# Reading a minibinder interface with a bacterial transcriptional activator

The target is a DNA-binding transcriptional activator from Gammaproteobacteria, or possibly one domain of it.

Target sequence: MPDINIQVFTNSHPICHELGKRERIQLISSGGTLERKYGCYVNPSLISQLKSLEIDLFIFSCEGIDSSGALWDSNAINADYKSMLLKRAAQSLLLIDKSKFNRSGEARIGHLDEVTHIISDERQVATSLVTA

Starting minibinder, 88 residues: MSILYQILLIIMALYLFQAAGFKPKNVVVDVEDDEEEEEEEEEIEEMEKLMKQMEEEIENEPFTPEEAEKLLQELMKEFKELEKEENQ

Co-folded model of the target and the binder:
Amino acid sequence: MPDINIQVFTNSHPICHELGKRERIQLISSGGTLERKYGCYVNPSLISQLKSLEIDLFIFSCEGIDSSGALWDSNAINADYKSMLLKRAAQSLLLIDKSKFNRSGEARIGHLDEVTHIISDERQVATSLVTA
Amino acid sequence: MSILYQILLIIMALYLFQAAGFKPKNVVVDVEDDEEEEEEEEEIEEMEKLMKQMEEEIENEPFTPEEAEKLLQELMKEFKELEKEENQ
């Protein structure tokens, strides 16, 4: 019988709302000021808090992936945040649909090769995007 | 992809990876809502039905991380098809 004690850290308001309903999840919000336009909280202390944790899994999305396999975001602060997490987490999972293919953004997060699991509605995302 | 669909995928990912032997304790989630349109309750019920069917399927057989990824990709494909039917 699994005795699962999962801590989920997020700065996303909708994630806080929906995952906070789950009994087996200990939701930990970043706190701070809500940016309604982006649906997330801004807290300068978040990065330092996360640097003290052993992050087992980082689940994220992005604004685009270009033909070289680079991952992009529209916000440099978010891109830096995701880039740090992508490098620190033991495993990572990218949720990306085909509407984001062959697009770039304002700031680079990293590359598909850094991602452990890629979940997409296209079967062969990495092969299709990086074929030379 | 709507934030609710992404949340359901996240929940299923955690379940499937745990079933495959990966039991994360500290998870960071950073996904964005690409659309603000609400989903129909009928669509959500179908997604939850698919999730329940997957849970029952893995209870009967050994399960690998590679199988977990495959099922998640199939589930995301089904969710995207349901989302497109709503739009047109």

At the site, a binder strand around residues 26–30 forms backbone hydrogen bonds with two target segments, Gln7 to Phe9 and Asp56 to Ser61. The binder's first helix covers hydrophobic target residues including Ile15, Leu19, Ile59 and Leu93. The loop after its strand meets the target's charged Glu63, Asp73, Lys82 and Lys100, and its third helix lies against target Ile119.

Every structure, gain, loss and neutral result here is a computational estimate rather than a measurement. Each trial applies several substitutions to the parent sequence, the best design so far, so an outcome belongs to the whole set. Substitutions always refer to the binder.

## Trial 1

I7V shortens a helix residue resting on target Ile15 and Glu18, and L14S replaces a leucine that grazes Leu57 and Ile59. K25R alters a residue whose backbone bonds to target Gln7 and Asp56.

The variant scores below the parent sequence. Binder Arg25 keeps those bonds, but Val7 trades target Ile15 for Leu19. Placing a polar serine beside the target's Ile6 and Ile59 may be part of the cost.

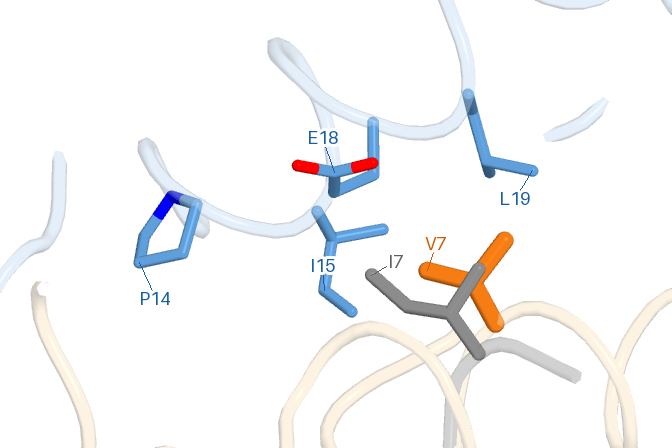
I7V near target Ile15, Glu18 and Leu19, with the old side chain gray, the new one orange and target residues blue. Only one of the repeated predictions is pictured each time, with dashes for its possible hydrogen bonds; the text follows the consensus of the predictions, so the two can differ.

## Trial 2

I7Q, I11V and A13L all fall in the first helix. The isoleucines cover target Ile15, Glu18, Leu19 and Arg22, while the alanine just reaches Leu93.

Predicted affinity falls. Binder Leu13 gains packing against target Ile59 and Leu93, but the other two positions release Ile15 and Leu19. The added hydrophobic contact apparently does not repay the loss.

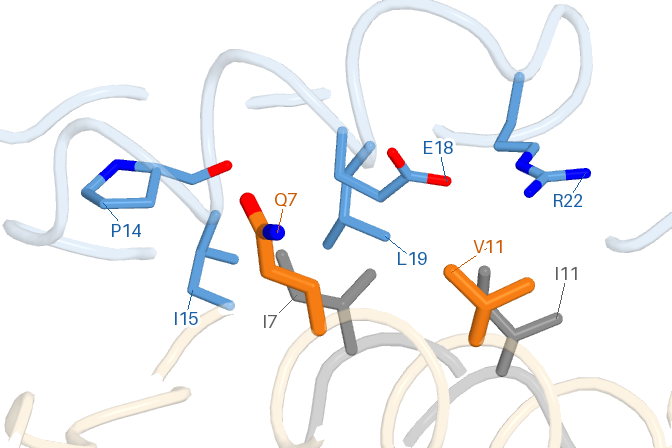
I7Q and I11V beside target Ile15, Glu18, Leu19 and Arg22.

## Trial 3

F22I replaces a ring lying on target Leu57 and Gln91, V27Q a strand valine on Leu57 and Ile59, and E32R a glutamate bonded to Ser61 and Lys82.

The set is predicted to be harmful. Binder Ile22 and Arg32 retain only glancing contact, and Gln27 puts an amide against target Ile6 and Leu57. Lost packing, lost polar bonds and a mismatched amide could each contribute.

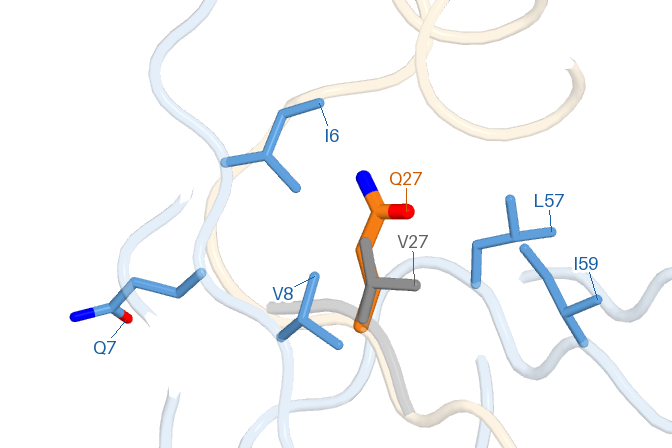
V27Q among target Ile6, Val8, Leu57 and Ile59.

## Trial 4

I11Y enlarges the residue on target Leu19 and Arg22, and F17N removes a ring from Leu93 and His117. Q73Y replaces a third-helix glutamine touching target Ile118 and Ile119.

This design comes out behind in the prediction. Binder Tyr11 keeps its partners and adds target Ile25, while Tyr73 shifts to target Glu122 and Arg123. Binder Asn17 has no lasting contact, making the missing ring a plausible cause.

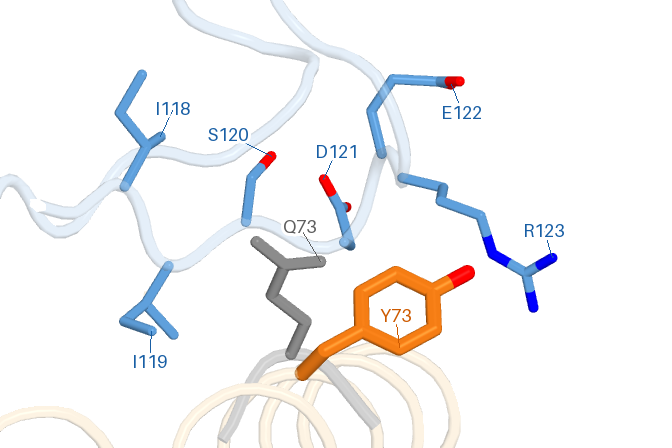
Q73Y alongside target residues Ile118 through Arg123.

## Trial 5

I7A and I10V trim helix residues that touch target Ile15, Glu18 and Ile59. V27T introduces a hydroxyl beside target Leu57 and Ile59.

The combination is predicted to be harmless, and the parent sequence stays. Binder Val10 and Thr27 preserve their contacts, threonine probably because it shares valine's branched shape. Binder Ala7 loses target Ile15, suggesting that this loss alone does not explain trials 1 and 2.

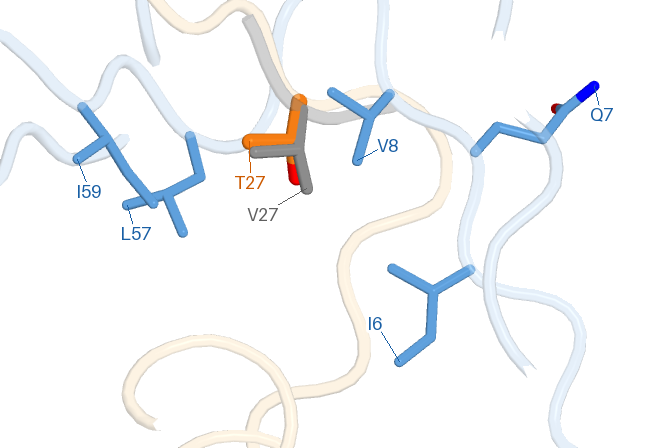
V27T with target Ile6, Val8, Leu57 and Ile59.

## Trial 6

I11G and Q18G remove side chains from target Leu19, Arg22 and Ile4. D34W replaces a loop aspartate that pairs with target Lys100 but sits near acidic Glu63 and Asp97.

The result is inferior by the score. Neither glycine holds a contact, and binder Trp34 exchanges the salt bridge for a hydrogen bond to the backbone of target Tyr38. The flexible glycines may also destabilize the helix.

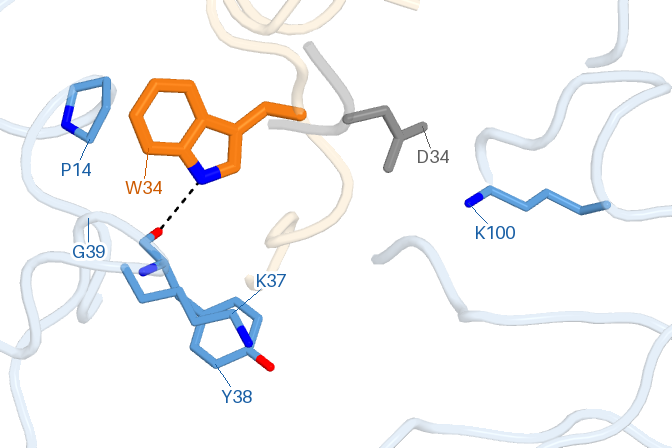
D34W near target Tyr38 and Lys100.

## Trial 7

M1D changes the first residue, whose backbone bonds to target Asp97. Q6R replaces a glutamine skimming target Ser61 and Leu95, and V31A shrinks a valine against Ile15, Phe60 and Ser61.

Predicted affinity drops. Binder Arg6 gains a hydrogen bond to target Ser61, but Ala31 loses most of its packing. Binder Asp1 also brings negative charge near target Asp97, which probably repels it.

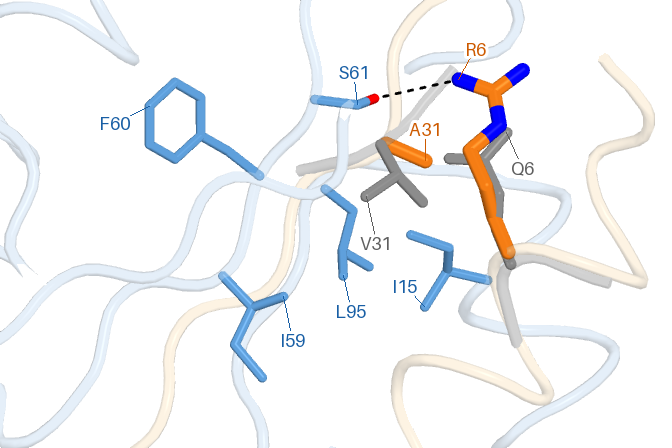
V31A and Q6R with target Ile15, Phe60, Ser61 and Leu95.

## Trial 8

Q6K alters the light contact with target Ser61 and Leu95, and I10T puts a polar group on Ile59. E42A changes a second-helix residue with no regular target partner.

The variant scores level with the parent sequence and is not kept. Binder Lys6 packs against target Ser61 and Leu95, and Thr10 still meets target Ile59. Threonine seems tolerable here, at least in this company.

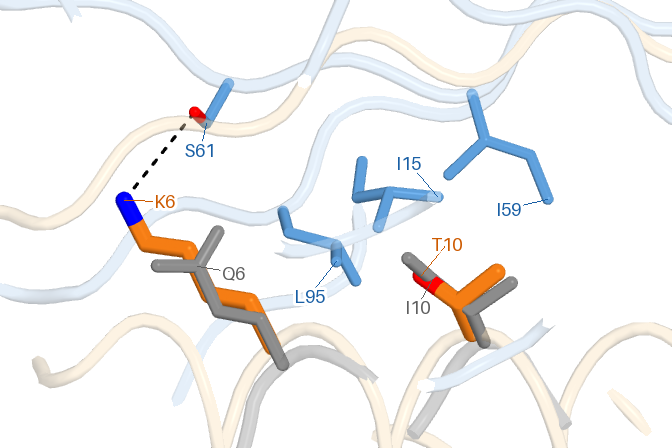
I10T and Q6K beside target Ile59, Ser61 and Leu95.

## Trial 9

D30E lengthens a strand residue against target Phe58, Tyr81 and Lys82. E32N neutralizes a glutamate paired with target Lys82 but close to Asp73. L72I reshapes the contact with target Ile119, and K84R changes a lysine near target Lys98.

Predicted affinity rises, and all four enter the parent sequence. Binder Glu30 hydrogen-bonds to target Thr10, Asn11 and Tyr81, and binder Asn32 to target Glu63, Asp73 and Lys82. An amide both donates and accepts hydrogen bonds, which likely suits this patch of mixed charge. Binder Ile72 keeps its partner, while Arg84 has none.

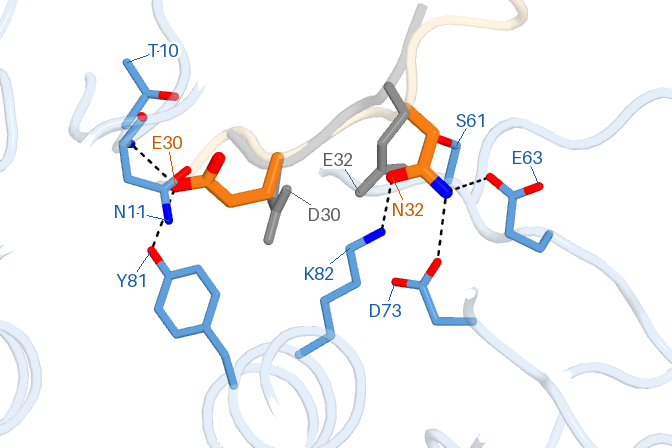
D30E and E32N among target Thr10, Asn11, Glu63, Asp73, Tyr81 and Lys82.

## Trial 10

N26F, V28Y and E30K rework the strand. The asparagine bonds to the backbone of target Glu54, the valine touches Ile55, Phe58 and Leu85, and the glutamate bonds to Thr10, Asn11 and Tyr81.

The design scores below its parent. Strand pairing survives and both rings pack on target Phe9, yet the bonds to Glu54, Thr10 and Tyr81 disappear. The rings may crowd the site, and binder Lys30 may be repelled by target Lys82.

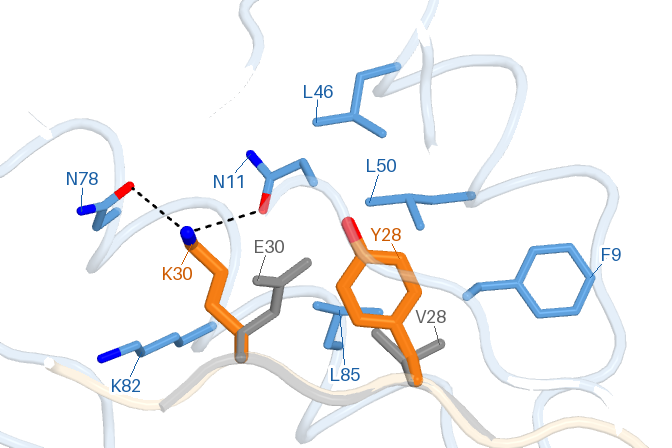
E30K and V28Y near target Phe9, Asn11, Leu50, Lys82 and Leu85.

## Trial 11

Y5M changes a helix residue without a stable target contact, and Q18R replaces a glutamine bonded to the backbone of target Ile4. V28A trims the valine on target Ile55, Phe58 and Leu85.

This set comes out ahead in the prediction and is carried forward. Binder Ala28 retains its backbone bonds and its contact with target Leu85, while the new methionine and arginine touch little or nothing. Elsewhere, binder Met1 settles onto target Leu95, Ile96 and Asp97. That may help, but contacts at the substituted positions do not explain the gain.

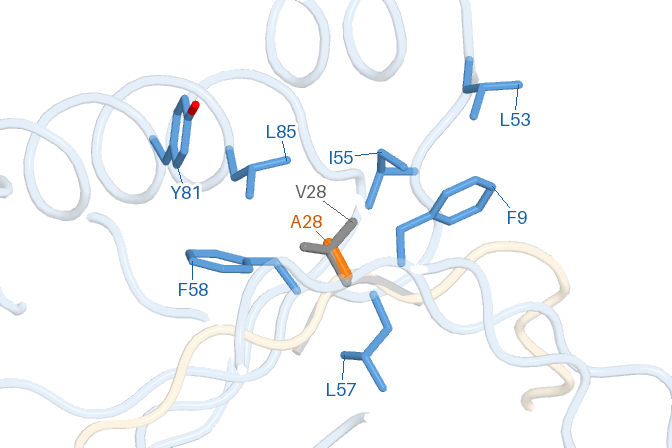
V28A facing target Ile55, Phe58 and Leu85.

## Trial 12

V29A shortens a strand valine on target Val8 and Ile15. E30K reverses a charge beside target Asn11 and Lys82, and N32H replaces the amide bonded to Glu63, Asp73 and Lys82.

Predicted affinity falls sharply. Binder Ala29 keeps only backbone bonds, and Lys30 again lies against target Lys82. Binder His32 bonds to target Ser61 and Cys62 instead of the charged residues. Lost packing and poorer charge matching probably add together.

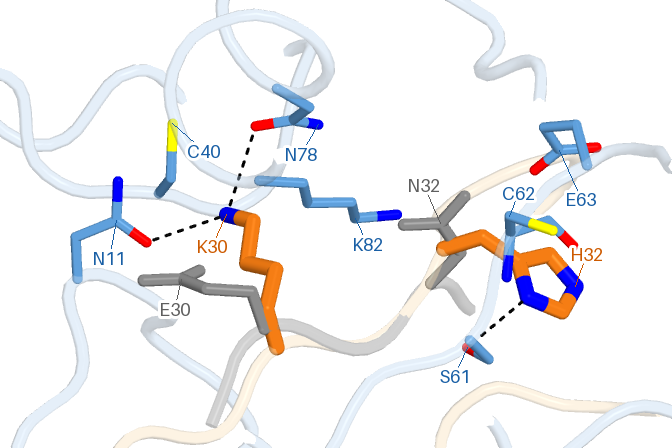
E30K and N32H with target Asn11, Ser61, Cys62, Glu63 and Lys82.

## Trial 13

I7V and I11T reduce the helix side chains covering target Ile15, Glu18, Leu19 and Arg22. V27E places an acid where valine meets target Ile6, Leu57 and Ile59.

The variant is far inferior by the score. No reliable bound arrangement emerges, so its contacts cannot be read. Burying a charge among hydrophobic residues is a likely problem, perhaps compounded by weaker helix packing.

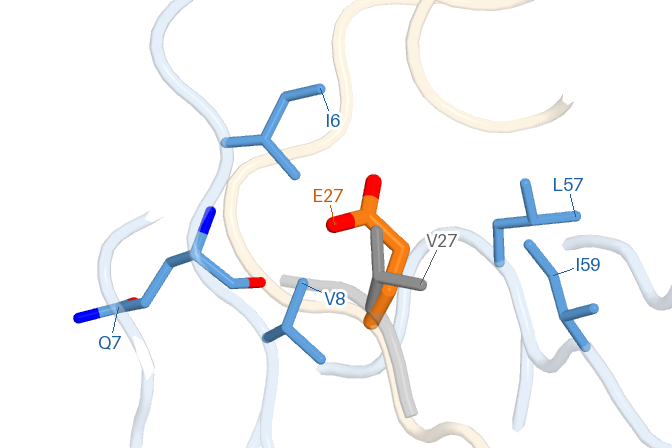
V27E at the site lined by target Ile6, Val8, Leu57 and Ile59.

## Trial 14

I11V shortens the residue on target Leu19 and Arg22, and R18K changes one brushing Ile4. N26Q extends a strand residue bonded to target Glu54, Asp56 and Leu57, while D34Q neutralizes the partner of Lys100.

Together they score far below the parent sequence. Binder Val11 loses target Leu19, and binder Gln26 loses backbone pairing with target Leu57. The new lysine bonds to target Asp3, and binder Gln34 swaps its salt bridge for hydrogen bonds to target Glu63 and Lys100, seemingly too little compensation.

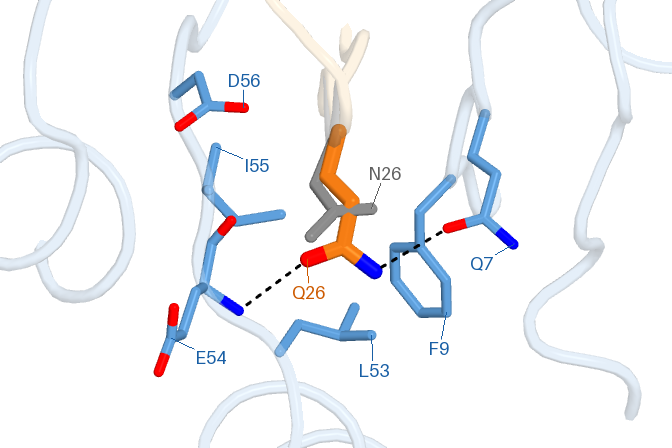
N26Q beside target Gln7, Glu54, Ile55 and Asp56.

## Trial 15

Q6F replaces a glutamine on target Ser61 and Leu95, and K25T a lysine paired with the Gln7 backbone. V27F enlarges the valine on target Ile6, Leu57 and Ile59, and N32R replaces the amide serving Glu63, Asp73 and Lys82.

The set is predicted to be very harmful. Both rings find packing, but the substituted positions give up target Gln7 pairing at residue 25, Ile59 at residue 27 and every hydrogen bond at residue 32. Phenylalanine may be too bulky for this strand position, and arginine too long for the polar patch.

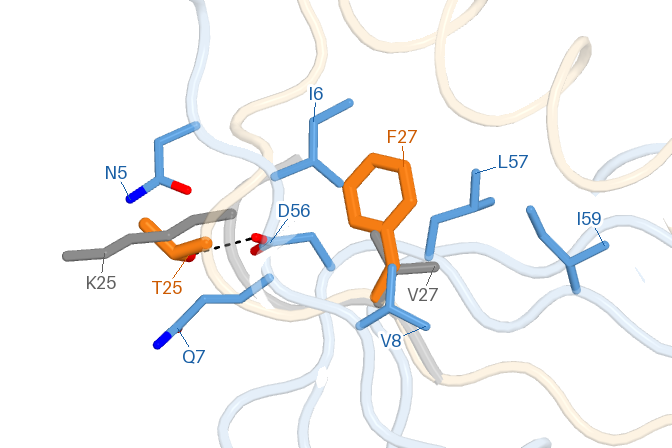
V27F and K25T near target Ile6, Gln7, Asp56, Leu57 and Ile59.

## Trial 16

L4M and L8Q change helix residues lacking steady partners. F17Y adds a hydroxyl to the ring on target Leu57, Leu93 and His117, and D34R reverses the charge facing Lys100.

The design falls behind in the prediction. Binder Met4 reaches target Glu18, but the tyrosine loses His117 and the arginine cannot pair with Lys100. Either loss could matter, as could the loosening of binder Met1.

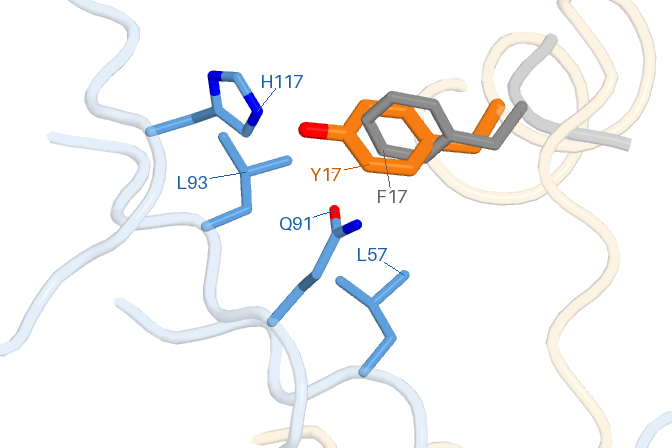
F17Y against target Leu57, Gln91, Leu93 and His117.

## Trial 17

E30G removes the side chain touching target Asn11, Phe58 and Lys82. D33Y in the loop and K70E in the third helix alter residues with no consistent target contact.

The variant is superior by the score and becomes the parent sequence. Binder Gly30 keeps its backbone bonds to target Ile59 and Ser61, and the tyrosine rests on Pro14. Binder Glu70 and Glu69 both form salt bridges with target Arg123. These additions may drive the gain, and glycine's own effect is unresolved.

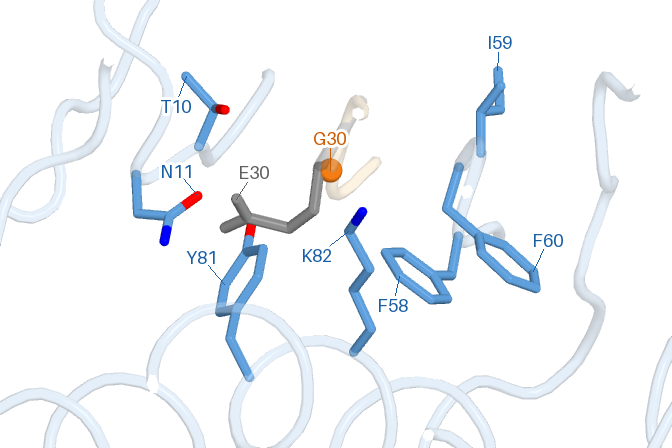
E30G with target Asn11, Phe58, Ile59, Tyr81 and Lys82.

## Trial 18

L4M and E66K change helix positions that make no sustained target contact. Y15K replaces a ring lying on target Pro2 and Ile4.

Predicted affinity is essentially unchanged, so the parent sequence stands. Binder Met4 picks up target Glu18, while binder Lys15 keeps only target Ile4. Binder Lys66 finds no partner, and Glu69 loses its salt bridge. Small gains and losses may cancel.

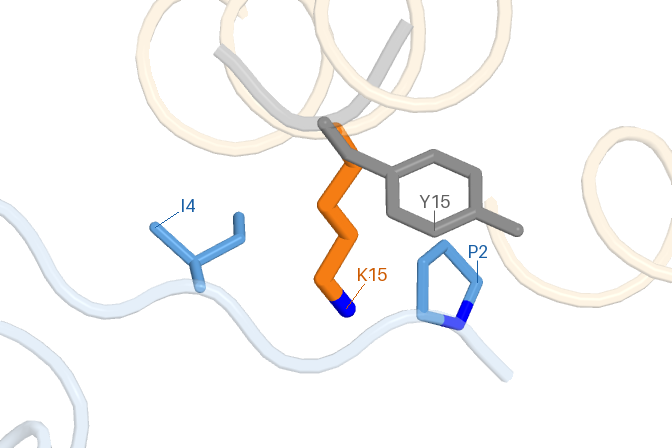
Y15K beside target Pro2 and Ile4.

## Trial 19

I10T changes the isoleucine on target Ile59, and Y15K the tyrosine on Pro2 and Ile4. M51L alters a second-helix residue without a regular target partner.

This combination scores below the parent sequence. Binder Thr10 still touches target Ile59, but the lysine now sits near the like-charged target Arg22. Both I10T and Y15K appear in neutral sets, so the cost may come from combining them or from M51L.

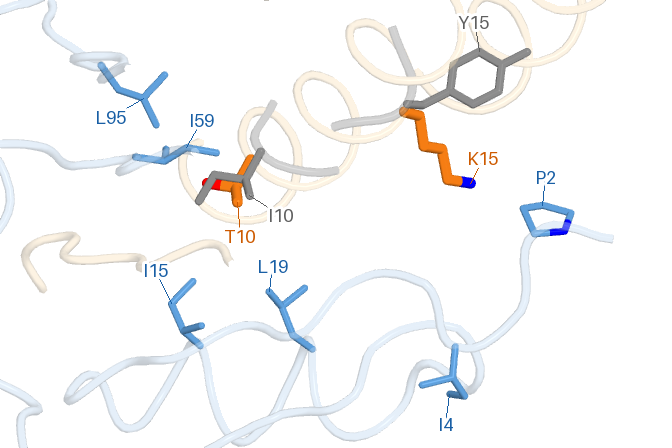
I10T and Y15K with target Pro2, Ile4 and Ile59.

## What this target wants from a binder

The best design comes from trial 17 and scores far above the start, with a confidently predicted interface. It carries Y5M, Q18R, V28A, D30G, E32N, D33Y, K70E, L72I and K84R.

Final sequence: MSILMQILLIIMALYLFRAAGFKPKNVAVGVNYDEEEEEEEEEIEEMEKLMKQMEEEIENEPFTPEEAEELIQELMKEFKELEREENQ

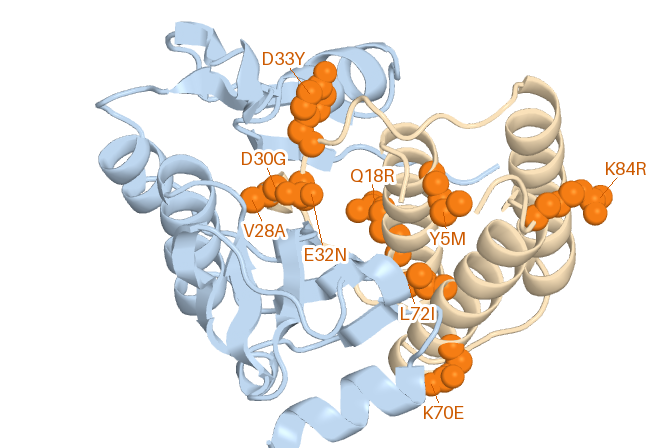
The final complex, with the target pale blue, the binder pale orange and side chains that differ from the start as orange spheres.

The predictions favor a binder strand that pairs with both target segments and carries compact side chains: asparagine at 26, valine or threonine at 27, alanine at 28 and valine at 29. Glutamate and glycine at 30 both appear in improved designs. In the following loop, a neutral amide at 32 seems to suit the patch around target Glu63, and tyrosine at 33 can cover target Pro14.

On the first helix, the predictions favor binder Ile11 against target Leu19 and binder Phe17 against target Leu57, Leu93 and His117, while positions 7 and 10 can accept smaller residues. On the third, they favor hydrophobic contact with target Ile119 and acidic residues facing target Arg123.

Designs fare worse in the prediction when they carry long or aromatic side chains at binder positions 26–28, lysine at 30, arginine or histidine at 32, or replacements for Ile11, Phe17 or Asp34. Because the substitutions come in groups, each of these preferences remains an inference.